Q: One aspartate on a strand stands out at this binding site. The target is a bacterial polymerase beta nucleotidyltransferase domain-containing protein, and its sequence is: MTPQHYPEDQLKADILSIAKKHFDLLTTKIFIFGSRATDKGDDRSDIDLGIESNPPISLDSLQKFKEELDNLNTLYTIDVVNFNQVSSEFNKVASQKKIYLN
The binder is a nanobody, numbered sequentially along its chain, and it starts as: EVQLQESGGGLVQAGGSLRLSCAASGRTFSLITIGWFRQAPGKEREFVAEISWSSGSTYYADSVKGRFTISRDNAKNTVYLQMNSLKPEDTAVYYCAADALDVRRGLYWGQGTQVTVSS

Folding the sequences together gives this model.
């Protein structure tokens, strides 16, 4: 069965709905970064999501979030990166453009 | 592609101490966070502790704060869980788990090591 075509606004809403189950969205920001933040090309296999939170999210919350995202019926592969824990080198490159969902 | 191998489990008396090790191999440069979870028989898996690979920042579950210490040796690609003042309720299979840049679904997981605390 082919995955459904997924409107961008619906995908963002579903990501946020899932995030609310695992994070406090008052203290946790979720954003798109990488090629999708700058690229109008149609690579539907990869979306890079970043998470920034103070206090930092735990591995437990991250794992549960990733698992629920993987259950979405979408053509996109959604990669999740916890920006609080990445190296400063990675952060500098990846932070050039962020599109916040919340 | 990171592989995790736990060791150091065993039987220990209440009040005693034990140190678990988690050796990481493969694409260890992609590691973000390593931590420990545990699962007692008939219970859901629960978070224990984690350490940031790059910064060394730590975070602990409330049930183990002050008794357990997580640390790392980046030269050996190894994370340690020092468990002091052990209680029978700490009895569980302890799993090492890791987040990395290349993991898409959940986390990388080890096979687990049994810890049994006798009263």
């Amino acid at each position: 069965m082919t995955p459904q075509h997924y409107p961008e606004d619906q995908l963002k809403a579903d990501i946020l709905s899932i995030a609310k189950k695992h994070f406090d969205l008052l203290t946790t920001k979720i954003f798109i970064f990488g090629s999708r933040a700058t690229d109008k090309g149609d690579d539907r296999s990869d979306i890079d999501l970043g998470i920034e939170s103070n206090p930092p999210i735990s591995l437990d919350s991250l794992q549960k979030f990733k698992e629920e995202l993987d259950n979405l019926n979408t053509l996109y592969t959604i990669d999740v990166v916890n920006f609080n824990q990445v190296s400063s080198e990675f952060n500098k490159v990846a932070s050039q453009k962020k599109i916040y969902l919340n | 592609e990171v592989q995790l191998q736990e060791s150091g489990g065993g039987l220990v008396q209440a009040g005693g101490s034990l140190r678990l090790s988690c050796a990481a191999s493969g694409r260890t440069f992609s590691l973000i966070t390593i931590g420990w979870f545990r699962q007692a028989p008939g219970k859901e898996r629960e978070f224990v502790a984690e350490i940031s690979w790059s910064s060394g920042s730590t975070y602990y579950a409330d049930s183990v704060k002050g008794r357990f210490t997580i640390s790392r040796d980046n030269a050996k690609n190894t994370v340690y869980l020092q468990m002091n003042s052990l209680k029978p309720e700490d009895t569980a299979v302890y799993y090492c788990a890791a987040d990395a840049l290349d993991v898409r679904r959940g986390l990388y997981w080890g096979q687990g090591t049994q810890v049994t605390v006798s009263s």
Which aspartate is it, and what meets it?

A: It is the target's Asp79. In the starting model, Arg104 in the binder's CDR3 forms salt bridges with it and with the target's Asp46. Nearby, the target offers a helix with Leu59, Leu62, Gln63, Lys66 and Asp70, while Gln85 lies in a loop. Every structure and outcome here is a prediction judged from a modelled interface, not a measurement.

Q: Take CDR3 first. With Leu107Phe, does the binder become less sticky toward the target?

A: Yes, it is predicted to be far less sticky, so the starting design stays the best design so far. Leu107 packs against the target's Leu59 and Gln63. With Phe the model settles on no reliable placement, so the new contacts are unknown. The larger aromatic ring is probably too bulky for this spot.

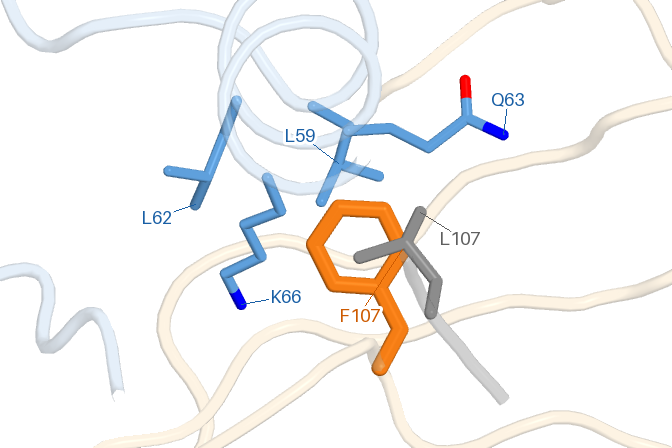
Close-up of Leu107Phe, with the old side chain gray, the new one orange and the target's Leu59, Leu62, Gln63 and Lys66 blue. Each close-up shows one of several predicted models, with close polar atoms joined by dashes; the text follows the consensus of the predictions, so the two can differ.

Q: Does the Asp99Gly variant, also in CDR3, bind the target more tightly or more loosely than the best design so far?

A: Much more loosely, by prediction, and the mutation is dropped. Asp99 packs on the target's Leu62 and forms a salt bridge with its Lys66. Gly has no side chain to do either, which likely explains the loss, although the variant's own pose is too uncertain to read.

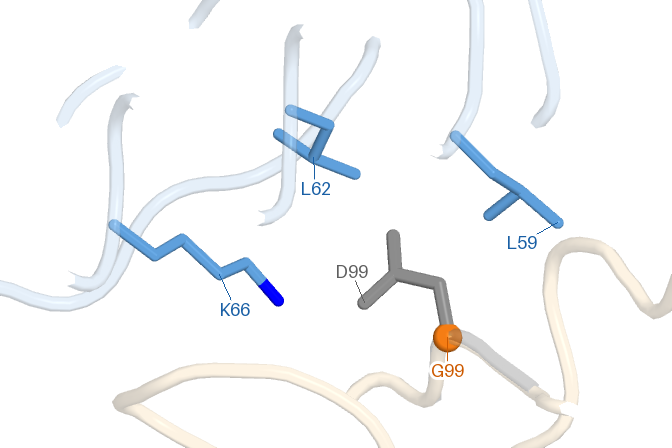
Close-up of Asp99Gly, laid onto the earlier design's pose, with the target's Leu59, Leu62 and Lys66.

Q: Do Gly35Ser in CDR1 and Leu101Phe in CDR3, made together, leave the binding affinity intact?

A: No, predicted affinity drops sharply, and neither mutation is kept. Gly35 sits at the edge of the interface, only just reaching the target's Leu59, while Leu101 packs on Val81 and Phe90. The new pose can't be trusted, and this design alone can't say which mutation does the damage. Extra bulk at either position is a possible cause.

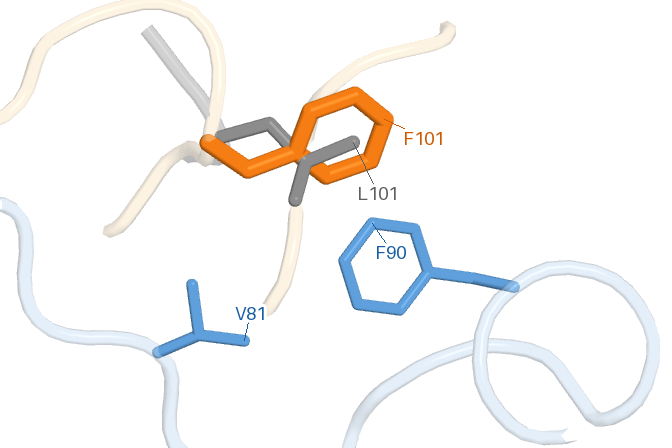
Close-up of Leu101Phe, laid onto the earlier design's pose, with the target's Val81 and Phe90.

Q: Relative to the best design so far, is the variant with Glu50Arg in CDR2 and Asp99Glu in CDR3 a tighter or a looser binder?

A: Far looser, according to the prediction, so both mutations are discarded. The side chain of Glu50 packs on the target's Ser58 and Leu59 and hydrogen-bonds to the backbone of Leu59. Arg reverses its charge, while Glu at 99 keeps the charge but is longer. No dependable pose emerges, and the two effects can't be separated.

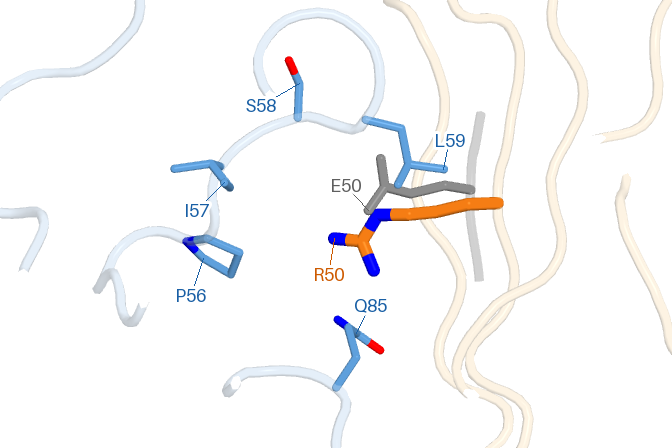
Close-up of Glu50Arg, with the target's Pro56, Ile57, Ser58, Leu59 and Gln85.

Q: Does Glu50Leu, on its own, do anything to binding at all?

A: Yes, it is predicted to weaken it greatly, and Glu50 stays. Leu is similar in size but has no polar group, so it can't replace the hydrogen bond to the backbone of the target's Leu59. That is the likely reason, though the model gives no firm placement for the variant.

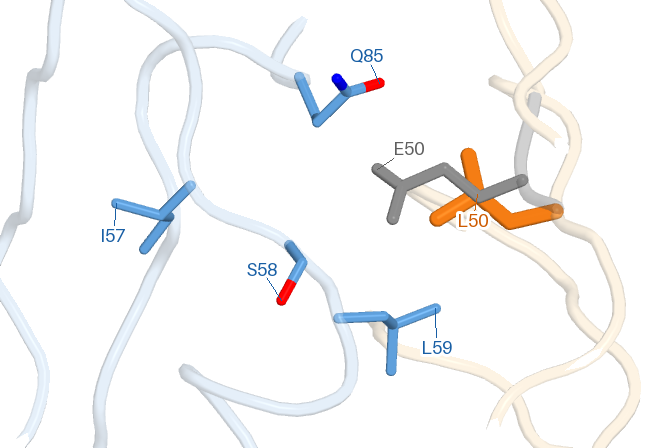
Close-up of Glu50Leu, with the target's Ile57, Ser58, Leu59 and Gln85.

Q: Should Ile34Ala, in CDR1, go into the affinity-maturation round?

A: It is optional; predicted binding is about the same, and the best design so far remains unchanged. Ile34 makes only marginal contact with the target's Leu59, and so does Ala. With so little touching the target here, trimming the side chain probably costs little.

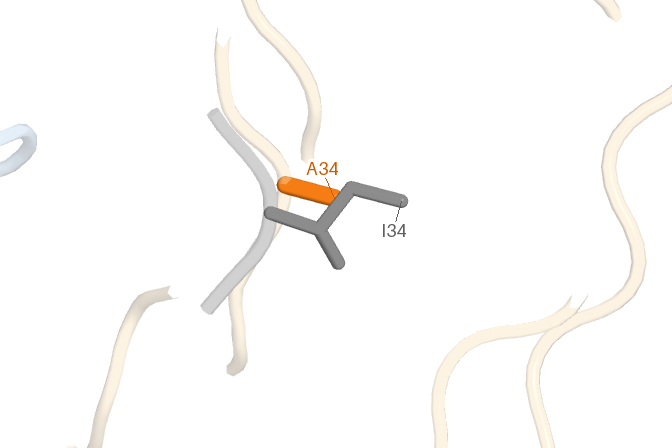
Close-up of Ile34Ala, where no target residue is close enough to be drawn.

Q: With Ile32Leu in CDR1 and Ala97His in CDR3, does the binder become less sticky toward the target?

A: Yes, much less sticky in the prediction, so both mutations are left out. Ile32 packs on the target's Gln85, and Ala97 lies at the fringe of Leu59. Leu is a mild change from Ile, whereas His is much larger than Ala, so His may be the greater disturbance. The pair isn't tested apart, and its pose is unclear.

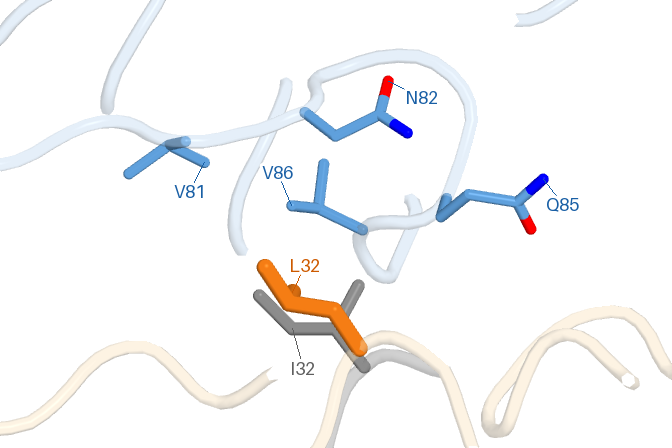
Close-up of Ile32Leu, laid onto the earlier design's pose, with the target's Val81, Asn82, Gln85 and Val86.

Q: Does the Ser52Asp variant, in CDR2, bind the target more tightly or more loosely than the best design so far?

A: More loosely, it is predicted, though the drop is not among the largest. Ser52 stays, with its hydrogen bond to the target's Gln85. Asp could in principle bond to Gln too, so lost bonding capacity is not an obvious cause. Its added size or negative charge may be what fits poorly, but the modelled pose is too unsure to tell.

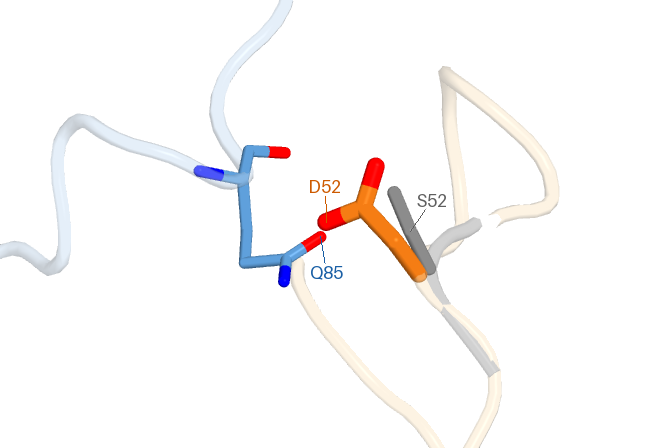
Close-up of Ser52Asp, laid onto the earlier design's pose, with the target's Gln85.

Q: Does Gly35Trp, in CDR1, leave the binding affinity intact?

A: No, predicted affinity falls steeply, and Gly35 is retained. Gly35 makes only slight contact with the target's Leu59, so the loss isn't one of a strong contact. More likely, the very large Trp side chain has no room here. The model offers no trustworthy pose to confirm that.

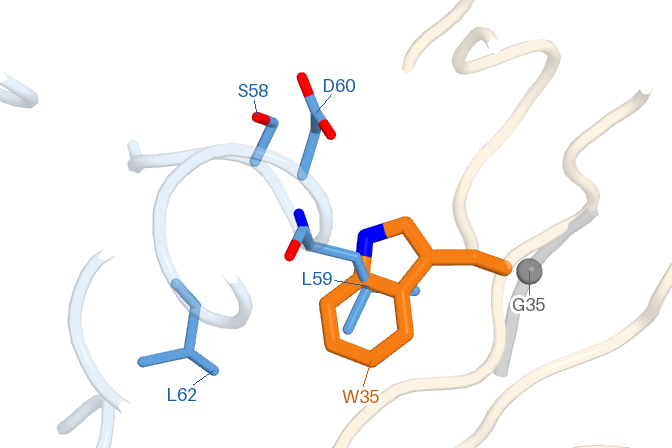
Close-up of Gly35Trp, laid onto the earlier design's pose, with the target's Ser58, Leu59, Asp60 and Leu62.

Q: Relative to the best design so far, is the Arg105Tyr variant, in CDR3, a tighter or a looser binder?

A: Tighter, by prediction, so Tyr105 is carried forward in the new best design so far. Arg105 packs on the target's Asp70 and forms a salt bridge with it. Tyr gives up the salt bridge but keeps the packing. Its aromatic surface perhaps suits this spot better than a charged, flexible chain, though the listed contacts alone don't show why.

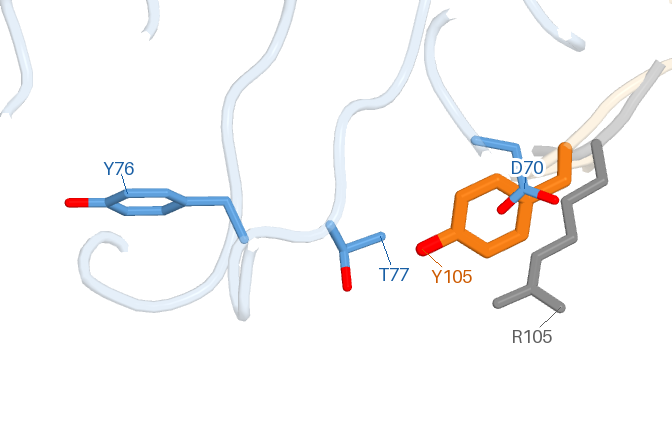
Close-up of Arg105Tyr, with the target's Asp70, Tyr76 and Thr77.

Q: Now for the residue facing Asp79. Does Arg104His do anything to binding at all?

A: Yes, it is predicted to strengthen it, and His104 joins Tyr105 in the best design so far. Arg104 has salt bridges with the target's Asp46 and Asp79 and packs on Thr77 and Asp79. His keeps that packing and hydrogen-bonds to Asp79, but loses both salt bridges. The smaller, aromatic His may simply fit better; the contact count doesn't explain the gain.

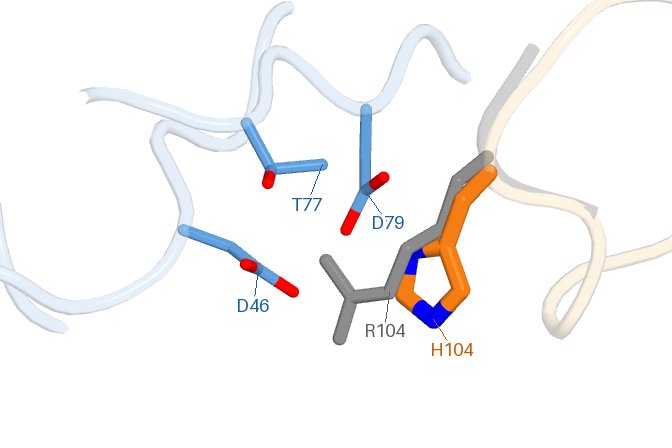
Close-up of Arg104His, with the target's Asp46, Thr77 and Asp79.

Q: Should Leu107Phe go into the affinity-maturation round now that His104 and Tyr105 are in place?

A: No; it again seems to undermine binding badly, so Leu107 stays. Leu107 still packs on the target's Leu59 and Gln63, and Phe again yields no confident placement. The two CDR3 changes evidently don't make the bulky ring acceptable in the model.

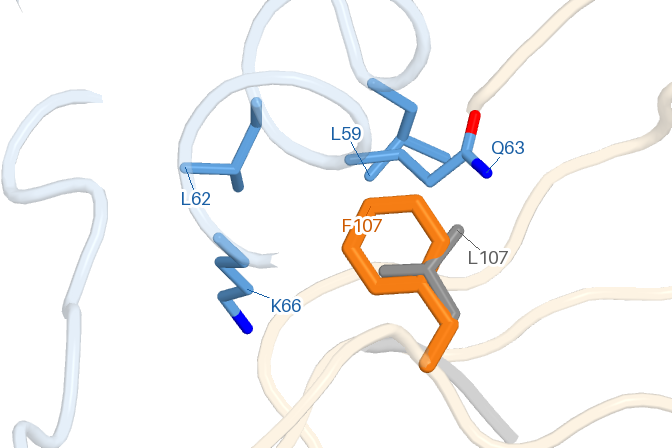
Close-up of Leu107Phe in the updated design, with the target's Leu59, Leu62, Gln63 and Lys66.

Q: With Leu107Met instead, does the binder become less sticky toward the target?

A: Yes, it is predicted to be less sticky, though the loss is smaller than with Phe, and Leu107 remains. Met packs on the same target residues, Leu59 and Gln63, so the contacts don't explain the drop. Met's longer, more flexible chain may fill the space less well than compact Leu.

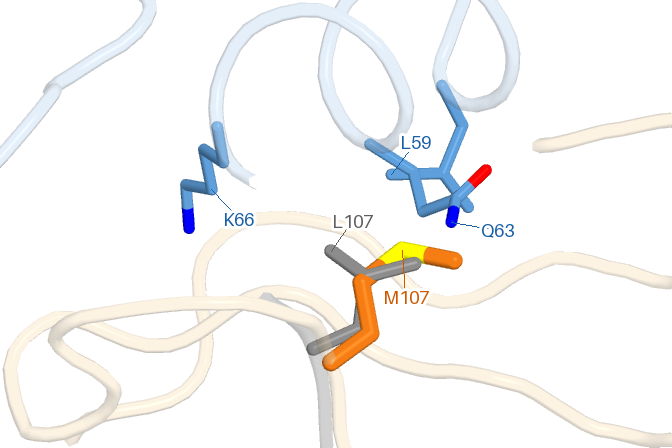
Close-up of Leu107Met, with the target's Leu59, Gln63 and Lys66.

Q: Does the His104Asn variant bind the target more tightly or more loosely than the best design so far?

A: Far more loosely, the prediction says, so His104 is kept. His104 packs on the target's Thr77 and Asp79 and hydrogen-bonds to Asp79. Asn is polar and could still hydrogen-bond, but it is smaller and has no ring, so lost packing is a plausible cause. Its pose is not resolved with any confidence.

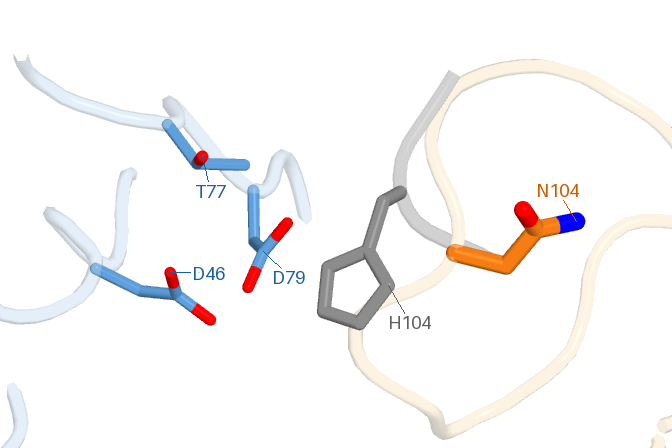
Close-up of His104Asn, laid onto the earlier design's pose, with the target's Asp46, Thr77 and Asp79.

Q: Do Phe29Ser and Leu31Ile, both in CDR1, leave the binding affinity intact?

A: No, predicted affinity increases, and both mutations are carried forward. Neither position has a steady contact with the target before or after. Elsewhere, Tyr105 gains packing on the target's Leu69 and a side-chain hydrogen bond to the backbone of Ile78. How the CDR1 changes relate to that is unclear, and the pair can't be credited separately.

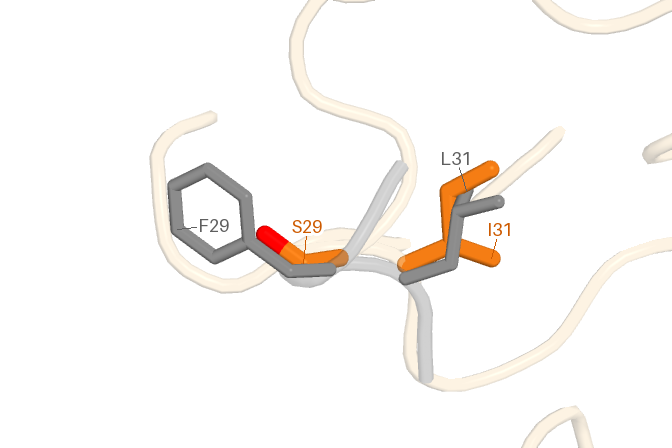
Close-up of Phe29Ser and Leu31Ile, where no target residue is close enough to be drawn.

Q: Relative to the best design so far, is the variant with Ser55Asn in CDR2 and Tyr105Ser in CDR3 a tighter or a looser binder?

A: Looser, by prediction, so both mutations are rejected. Residue 55 grazes the target's Gln85 either way. Tyr105 packs on Leu69, Asp70, Thr77 and Ile78 and bonds to the backbone of Ile78; Ser105 keeps only a hydrogen bond, to Asp70. Losing the broad aromatic surface is the likelier cause, but the mutations aren't tested apart.

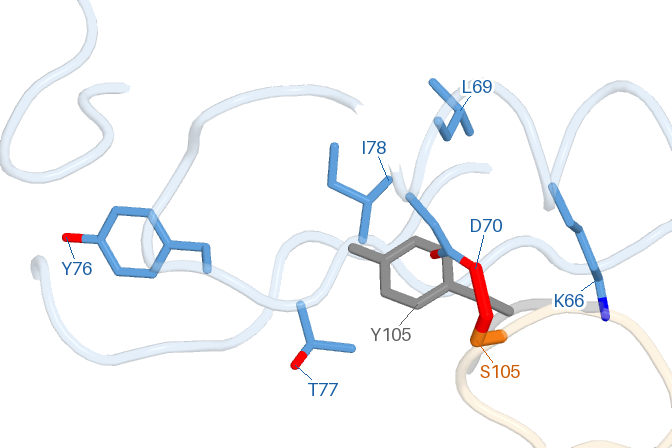
Close-up of Tyr105Ser, with the target's Lys66, Leu69, Asp70, Tyr76, Thr77 and Ile78.

Q: Does Ser54Phe, in CDR2, do anything to binding at all?

A: Yes, it is predicted to strengthen it, and Phe54 is carried forward. The Ser54 side chain hydrogen-bonds to the backbone of the target's Gln85. Phe gives that up and packs on Val86 and Ser87 instead, while the binder's Ile32 also gains packing on Val86. The added nonpolar contact probably outweighs the lost bond.

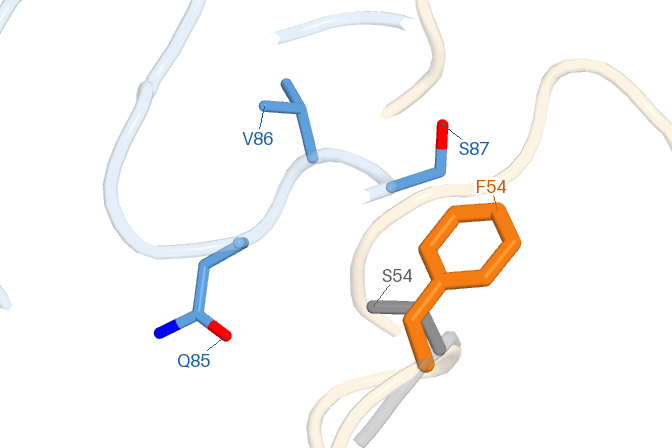
Close-up of Ser54Phe, with the target's Gln85, Val86 and Ser87.

Q: Which design is best overall?

A: It is this last one, carrying Phe29Ser, Leu31Ile, Ser54Phe, Arg104His and Arg105Tyr. It is predicted to bind far better than the start, with moderate confidence in its modelled interface. Its sequence is: EVQLQESGGGLVQAGGSLRLSCAASGRTSSIITIGWFRQAPGKEREFVAEISWFSGSTYYADSVKGRFTISRDNAKNTVYLQMNSLKPEDTAVYYCAADALDVHYGLYWGQGTQVTVSS

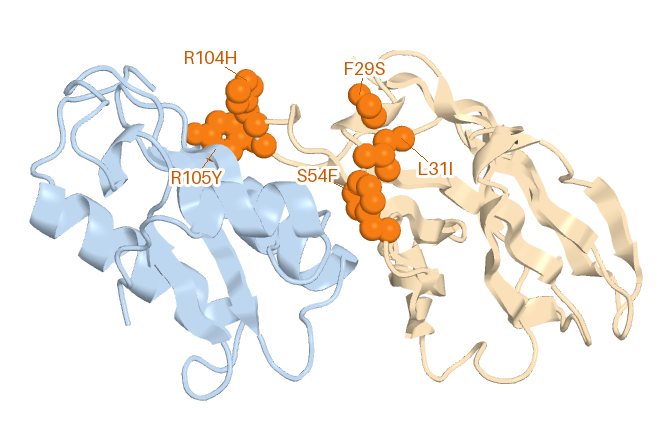
The whole final complex, with the target pale blue, the binder pale orange and the side chains that differ from the start shown as orange spheres.

Q: What, then, does this target want from a binder?

A: The predictions favor a compact, nonpolar Leu at binder position 107, against the target's Leu59 and Gln63; Phe and Met both do worse. They favor Glu50 for its bond to the backbone of Leu59, and an acidic Asp99 facing Lys66. Whether Glu could serve at 99 is open, since it is tried only alongside Glu50Arg.

Facing Asp79, an aromatic, polar His at 104 is preferred to Arg, and Asn does badly. At 105, Tyr is favored over Arg, and probably over Ser, to cover Leu69, Asp70 and Thr77. So a salt bridge to an acidic target residue isn't automatically the best choice. At 54, a large aromatic Phe suits the loop at Val86 and Ser87, while at 52 the small Ser next to Gln85 is preferred to Asp.

The predictions also advise against a bulky side chain at Gly35: Trp fails alone, and Ser fails alongside Leu101Phe. Leu101 and Ile32 are best left alone, though their replacements are tried only in pairs. Ile34 tolerates trimming to Ala. Finally, Phe29Ser and Leu31Ile help as a pair without steady contacts of their own, so residues away from the target can matter too.